The target is an HD-GYP domain-containing protein from Bacillota.

Target sequence: MQKPTTCYYKTVAEAVATALSKKGLTDKGCILRLKEFCRMKGKKVNLSPLQLGSLDLLAQVHNLGMVVIPSQLLFKKGPLTEKERQTARQHPEEGYRIALYLEELSGIADLILKHHEYWDGSGYPLGLIKAEIPAECRILAVVDAYNATTSDRPYRRAIREEDAVTELKRCAGSQFDPELVEVFCEIVERRPE

Starting binder: MSEEEEEREKLKRALKKFEKLREDLRELFKEGEDSGDPEWEDYKEDFYEFLEDIIESLREKLR

The predicted pose of the binder on its target:
């Protein structure tokens, strides 16, 4: 009989995720697609049960640091100035600090910090490269980008999915882990109509 | 103390931590209001709403 020793952490994390969702900072489509990817990936991407739990939580709260960025910046119409872009890029570090303070999220604080790192080292805030980036962050990056392209309008969904796959493949080896792109695209292309 | 009572106590401690954070930020925001910074007003409202939503969710679970 296993103790549910992390049950209150789940309750706290769900409260945080709900609050983020009310502010438009959580994407339910990304969470659902992430769970589907993890179920179907097979042995090609070997995550432990702990990593799967961390990835699920990360998908819900990775934008935690956005709550300390002014609303005017988050919802600004038109292009951001360079200073405004630098402010928005601070959200992984701000989310890291909040997650450490909350203890209930401290187990994924490093993942929150690193979720905008790019495979080729051109991401932020640390400039991590390749396997220096946690697997959870590398997976989230692929799923999040695909979902962002496909979730706006269900009309003409097949065209949007084809465009999303093309973009993932174009950015494999730069923004995204190329093995994860390959696995993800195989899963997407095998789905029934 | 049962596992359910232990979990409930941990949840109460988490709730109090968020309530304390709200109070600490209230004091900071009073000082920021004197600066006249419009970004500070957006911070205040957004952060209060975020904290209040969490606090209410936890209170519902403890009811």
């Amino acid at each position: 009989m296993q103790k549910p020793t992390t049950c209150y952490y789940k309750t706290v994390a769900e409260a945080v995720a709900t609050a983020l969702s009310k502010k438009g900072l959580t994407d339910k489509g990304c969470i659902l697609r992430l769970k589907e990817f993890c179920r179907m990936k097979g042995k090609k991407v070997n995550l432990s049960p702990l990593q799967l739990g961390s990835l699920d939580l990360l998908a819900q709260v990775h934008n935690l640091g956005m709550v300390v960025i002014p609303s005017q910046l988050l919802f600004k119409k038109g292009p951001l100035t360079e200073k405004e872009r630098q402010t928005a890029r601070q959200h992984p570090e701000e989310g890291y600090r909040i997650a450490l303070y909350l203890e209930e999220l401290s187990g994924i604080a490093d993942l929150i910090l690193k979720h905008h790192e790019y495979w080729d080292g051109s991401g932020y805030p640390l400039g991590l490269i390749k396997a220096e980036i946690p697997a959870e962050c590398r997976i989230l990056a692929v799923v999040d980008a695909y979902n962002a392209t496909t979730s706006d309008r269900p009309y003409r969904r097949a065209i949007r999915e084809e465009d999303a796959v093309t973009e993932l493949k174009r950015c494999a080896g730069s923004q995204f882990d190329p093995e994860l792109v390959e696995v993800f695209c195989e899963i997407v292309e095998r789905r029934p109509e | 103390m049962s596992e359910e009572e232990e979990e409930r106590e941990k949840l109460k401690r988490a709730l109090k931590k968020f309530e304390k954070l709200r109070e600490d930020l209230r004091e900071l925001f009073k000082e920021g209001e004197d600066s006249g910074d419009p970004e500070w007003e957006d911070y205040k409202e957004d952060f209060y709403e975020f904290l209040e939503d969490i606090i209410e969710s936890l209170r519902e679970k403890l009811r």

All structures and binding effects here are predictions from computer-built interfaces, not measurements.

## Positions 21 and 47

The first mutant changed binder Leu21 to Phe and Phe47 to Gly, and was strongly disfavored by the calculation. Leu21 had rested against target Tyr101, and Phe47 against target Val67 and Val68. The mutant could not be placed reliably on the target; stripping a hydrophobic ring and putting glycine in a helix may have contributed.

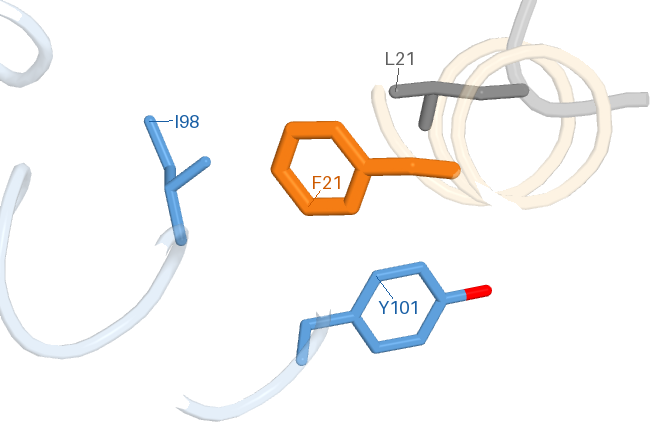
Leu21 to Phe near target Ile98 and Tyr101, with the old side chain gray, the new one orange and target residues blue. Here and below, any dashes link polar atoms that lie close in one sampled model; a bond that most other predictions lack is treated as absent in the text.

## Position 43

Binder Tyr43 to Met was predicted to improve binding and became the baseline. Tyrosine had touched target Val68 and Pro70, whereas methionine held Val68, and binder Asp42 lost its hydrogen bond to target Gln72. A flexible nonpolar chain may fit here more easily, though the contacts alone did not explain the gain.

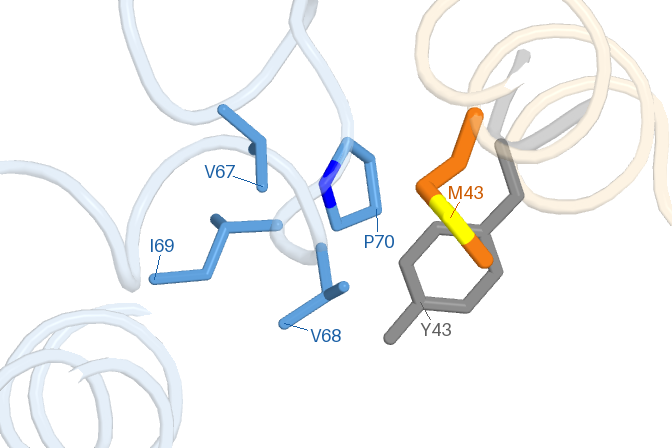
Tyr43 to Met beside target Val67, Val68, Ile69 and Pro70.

## Positions 10, 11 and 61

With binder Lys10 to Arg, Leu11 to Ile and Lys61 to Glu, predicted affinity was lower. Lys10 and Leu11 had both contacted target Tyr8; arginine only grazed it, and isoleucine kept just target Thr11, as did Glu61. Binder Glu7 also lost its hydrogen bond to the Tyr8 backbone, suggesting a loosened grip there.

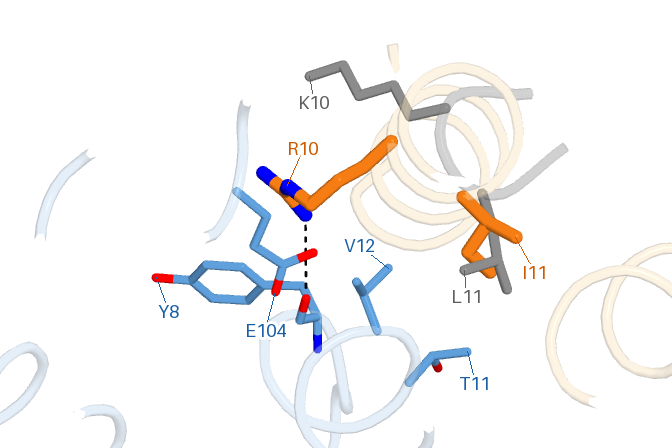
Leu11 to Ile and Lys10 to Arg near target Tyr8, Thr11, Val12 and Glu104.

## Positions 44, 46 and 61

The calculation favored binder Lys44 to Arg, Asp46 to Asn and Lys61 to Glu, and all were carried forward. Position 44 made no lasting contact either way, and Glu61 stayed against target Thr11. Asn46 lost a backbone hydrogen bond to target Lys23 but kept the bond to target Ser71, which binder Asp42 now also engaged. No single mutation could be credited.

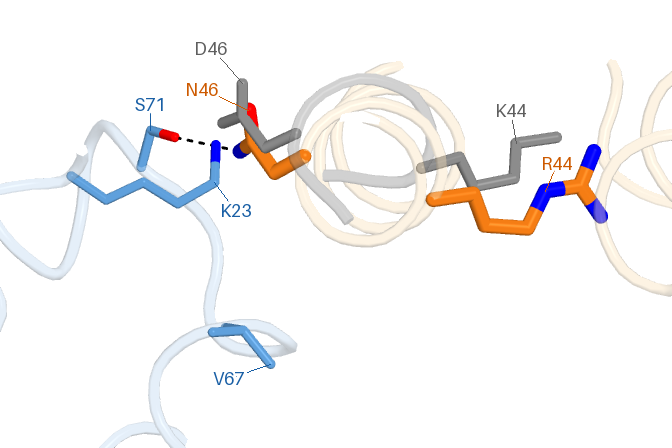
Asp46 to Asn and Lys44 to Arg, with target Lys23, Val67 and Ser71.

## Positions 39, 42 and 58

Binder Glu39 to Trp, Asp42 to Asn and Leu58 to Met were together predicted to impair binding severely. Trp39 gave up glutamate's contacts with target Pro70 and Gln72, and Asn42 lost the hydrogen bonds to target Ser71. Met58 merely brushed target Ala15, where leucine had covered Thr11, Val12 and Ala15.

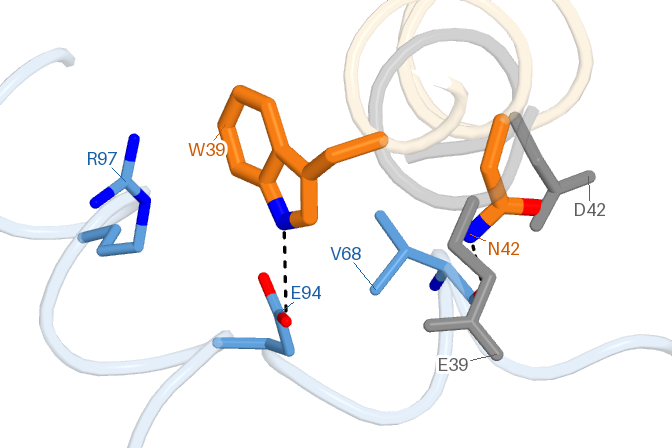
Asp42 to Asn and Glu39 to Trp near target Val68, Glu94 and Arg97, with the old binder overlaid on the new pose.

## Positions 7, 43 and 46

Predicted affinity was lower for binder Glu7 to Leu, Met43 to Val and Asn46 to Tyr. Leucine's side chain could not replace the hydrogen bond to the target Tyr8 backbone, while Val43 preserved contact with target Val68 and Pro70. Tyr46 traded the bond to target Ser71 for contacts with Lys23, Val67 and Leu74, which apparently did not compensate.

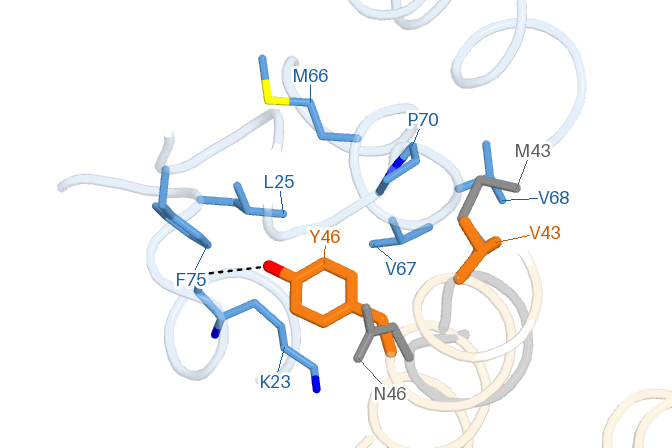
Asn46 to Tyr and Met43 to Val among target Lys23, Val67, Val68, Pro70 and their neighbors.

## Positions 7 and 42

Binder Glu7 to Lys with Asp42 to Gly was heavily disfavored by the calculation. Lys7 still touched target Cys7 but lost the backbone bond to Tyr8, probably because lysine cannot accept a hydrogen bond as a carboxylate does. Gly42 lost the bonds to target Ser71 and may have weakened its helix.

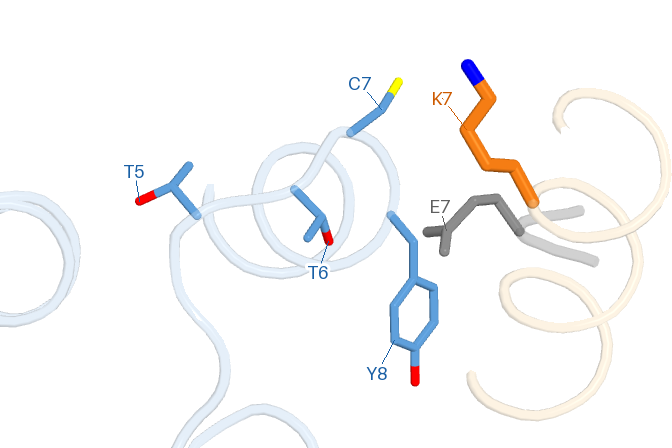
Glu7 to Lys beside target Thr5, Thr6, Cys7 and Tyr8.

## Position 42

Lengthening binder Asp42 to Glu was predicted to impair binding. Glutamate kept the hydrogen bonds to target Ser71, but binder Asn46 lost its own. The longer chain may have disturbed their shared hold on the serine.

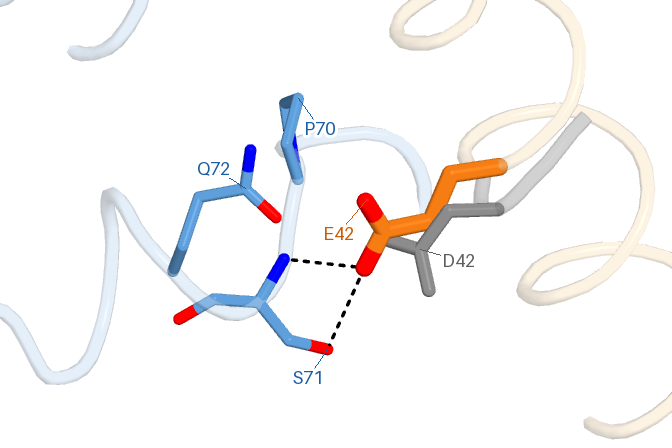
Asp42 to Glu beside target Pro70, Ser71 and Gln72.

## Positions 32 and 57

Binder Gly32 to Tyr and Ser57 to Glu gave higher predicted affinity, and this mutant became the baseline. Where glycine had made no persistent contact, Tyr32 lay against target Glu94 and hydrogen-bonded to it. Glu57 kept serine's contact with target Ala15, reached Thr18 and formed a salt bridge with Lys22. Together these gains seemed to outweigh losing the bonds from binder Asp42 and Asn46 to target Ser71.

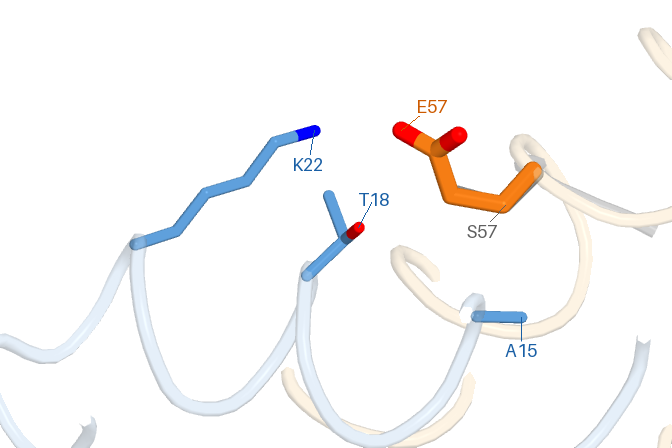
Ser57 to Glu with target Ala15, Thr18 and Lys22.

## Position 21

On its own, binder Leu21 to Phe was disfavored by the calculation. The ring kept target Tyr101 and added Leu102, but binder Leu28 lost its contacts with target Arg97 and Tyr101. The extra bulk may have displaced the second helix.

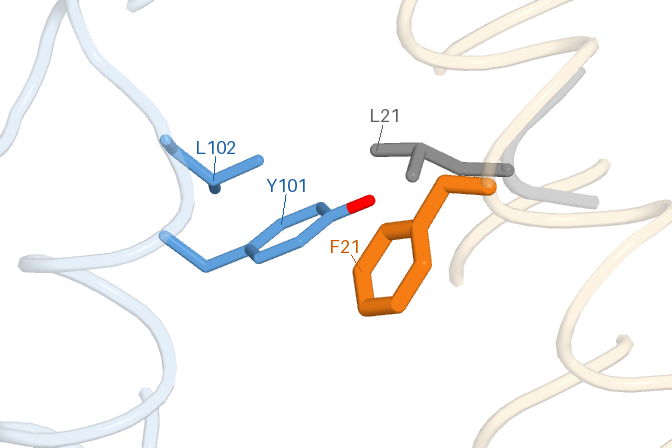
Leu21 to Phe against target Tyr101 and Leu102.

## Position 11

Binder Leu11 to Met lowered predicted affinity. Methionine kept target Thr11 but left Tyr8 for Tyr9 and Lys10, and binder Glu7 and Lys10 also lost their hold on Tyr8. As the isoleucine mutant had suggested, leucine's shape seemed to help seat this tyrosine.

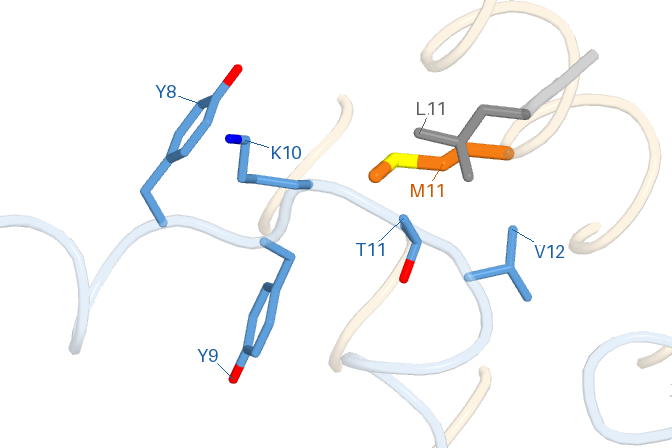
Leu11 to Met beside target Tyr8 through Val12.

## Positions 24 and 53

Binder Asp24 to Glu and Asp53 to Glu were predicted to impair binding greatly. Position 24 still only skimmed target Tyr101, and Glu53 retained target Ala19 and the Lys22 salt bridge. However, binder Leu28, Phe29 and Tyr32 lost contacts with target Arg97, Val68 and Glu94, respectively. The second helix may have moved, for reasons the local contacts did not reveal.

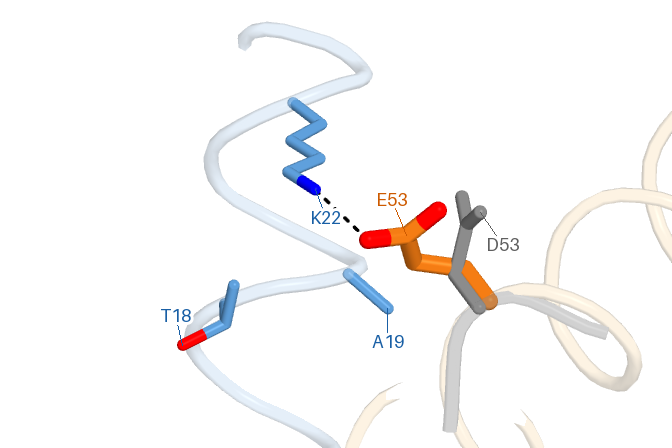
Asp53 to Glu with target Thr18, Ala19 and Lys22.

## Positions 17 and 42

Predicted affinity was much lower with binder Lys17 to Glu and Asp42 to Glu. Lys17 had bonded to the target Leu102 backbone and formed a salt bridge with Glu104. Glu17 bonded to the target Glu103 backbone instead, bringing its negative charge close to both glutamates. Glu42 gained a contact with target Pro70.

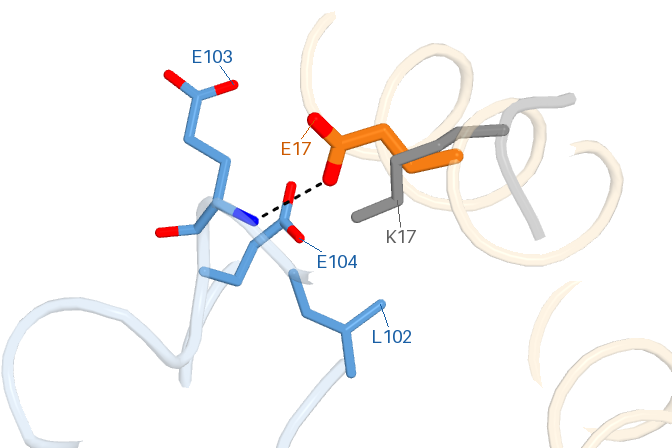
Lys17 to Glu near target Leu102, Glu103 and Glu104.

## Position 17

The calculation strongly disfavored binder Lys17 to Glu alone, so this charge reversal was sufficient for a large penalty. The salt bridge to target Glu104 gave way to likely repulsion from Glu103. Farther along the helix, binder Glu7, Lys10 and Leu11 lost contacts with target Tyr8.

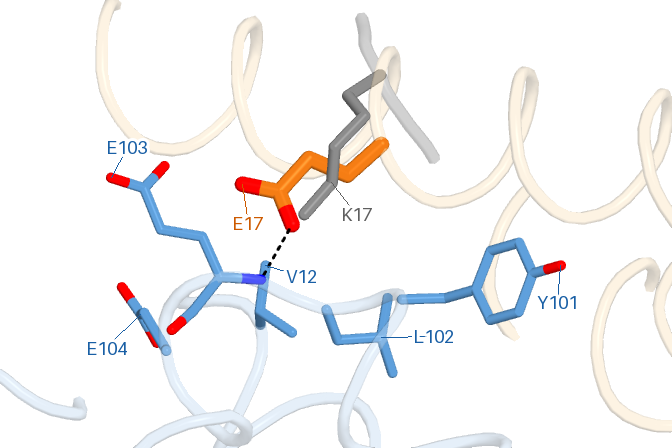
Lys17 to Glu with target Val12 and Tyr101 through Glu104.

## Positions 7, 10 and 17

Combining binder Glu7 to His, Lys10 to Arg and Lys17 to Glu was predicted to impair binding. Glu17 again sat near target Glu103, while His7 moved from the target Tyr8 backbone to that of Lys10. Arg10 left Tyr8 to form a salt bridge with target Glu104, perhaps partly replacing Lys17.

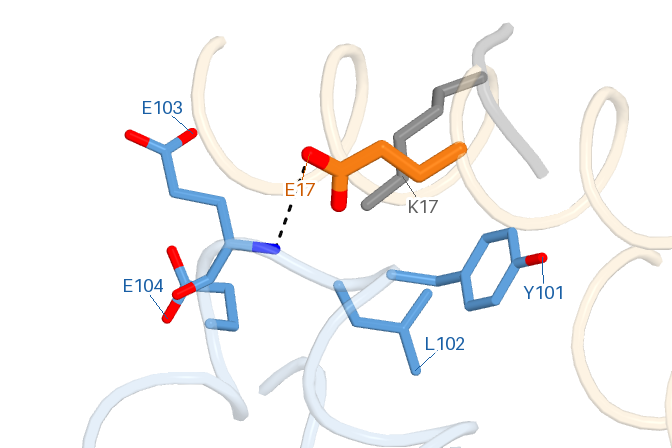
Lys17 to Glu near target Tyr101, Leu102, Glu103 and Glu104.

## Positions 18 and 21

Binder Phe18 to Met with Leu21 to Phe gave far lower predicted affinity. Phe18 had spanned target Val12 and Leu102, but methionine reached only Leu102. Phe21 touched target Tyr101 and Leu102, and binder Lys17 lost its bonds to Leu102 and Glu104. The penalty exceeded that of Phe21 alone, suggesting that the ring at 18 mattered.

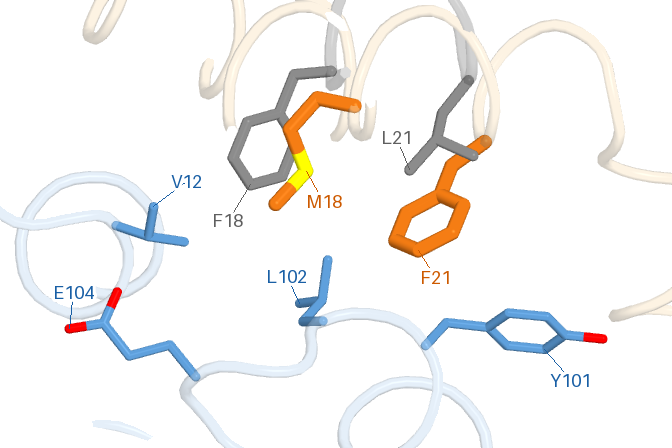
Phe18 to Met and Leu21 to Phe with target Val12, Tyr101, Leu102 and Glu104.

## Positions 11, 17 and 39

The mutant with binder Leu11 to Met, Lys17 to Glu and Glu39 to Leu was disfavored by the calculation. The binder shifted: Met11 left target Tyr8 and Thr11 for Tyr9 and Lys10, and Glu17 again faced target Glu103. Leu39 added target Gln72 to Pro70, and binder Phe18 gained target Ala15 and Val16, possibly offsetting some of the loss.

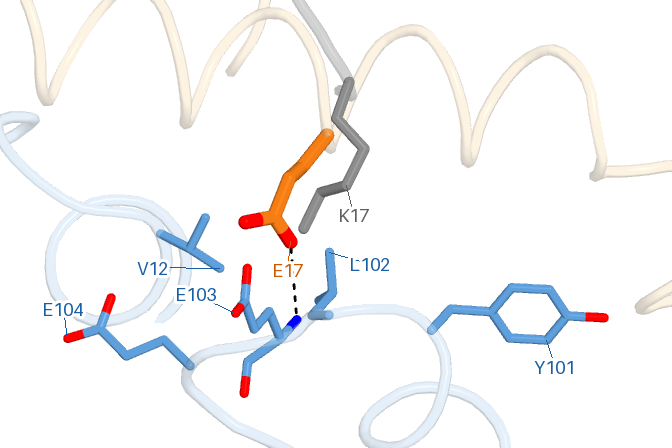
Lys17 to Glu beside target Val12 and Tyr101 through Glu104.

## Positions 10 and 17

Binder Lys10 to Arg and Lys17 to Glu were predicted to impair binding substantially. Glu17 remained close to the like charge of target Glu103. Arg10 left target Tyr8 without forming the Glu104 salt bridge seen alongside His7, which may explain the larger penalty here.

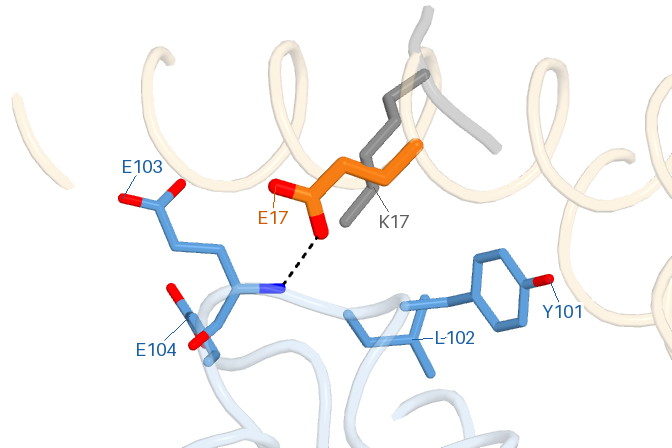
Lys17 to Glu with target Tyr101 through Glu104.

## The final design and the target's preferences

The best design carried Gly32 to Tyr, Tyr43 to Met, Lys44 to Arg, Asp46 to Asn, Ser57 to Glu and Lys61 to Glu. Its predicted affinity was much higher than the starting binder's, with a confidently modelled interface.

Final binder: MSEEEEEREKLKRALKKFEKLREDLRELFKEYEDSGDPEWEDMRENFYEFLEDIIEELREELR

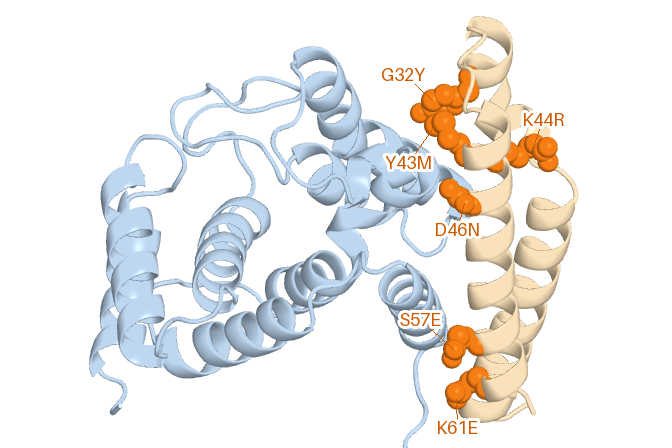
The final complex, with the target pale blue, the binder pale orange and side chains that differ from the start as orange spheres.

The predictions favored a hydrophobic center: binder Phe18 on target Val12 and Leu102, Leu21 on Tyr101, Met43 on Val68, and Phe47 on Val67 and Ile98. Binder Phe50, Ile54 and Leu58 covered the target helix from Val12 to Lys23, although none was mutated alone.

At the edges, they favored a positive side chain at binder 17 for target Glu104, acids at 53 and 57 for target Lys22, and Tyr32 for target Glu94. Binder Glu7, Lys10 and Leu11 were best kept together around target Tyr8, whereas the bonds to target Ser71 proved dispensable.

The calculations argued most clearly against glutamate at binder 17. They also disfavored phenylalanine at 21, methionine at 11 and glutamate at 42, and combinations that put glycine in the third helix or lengthened both Asp24 and Asp53.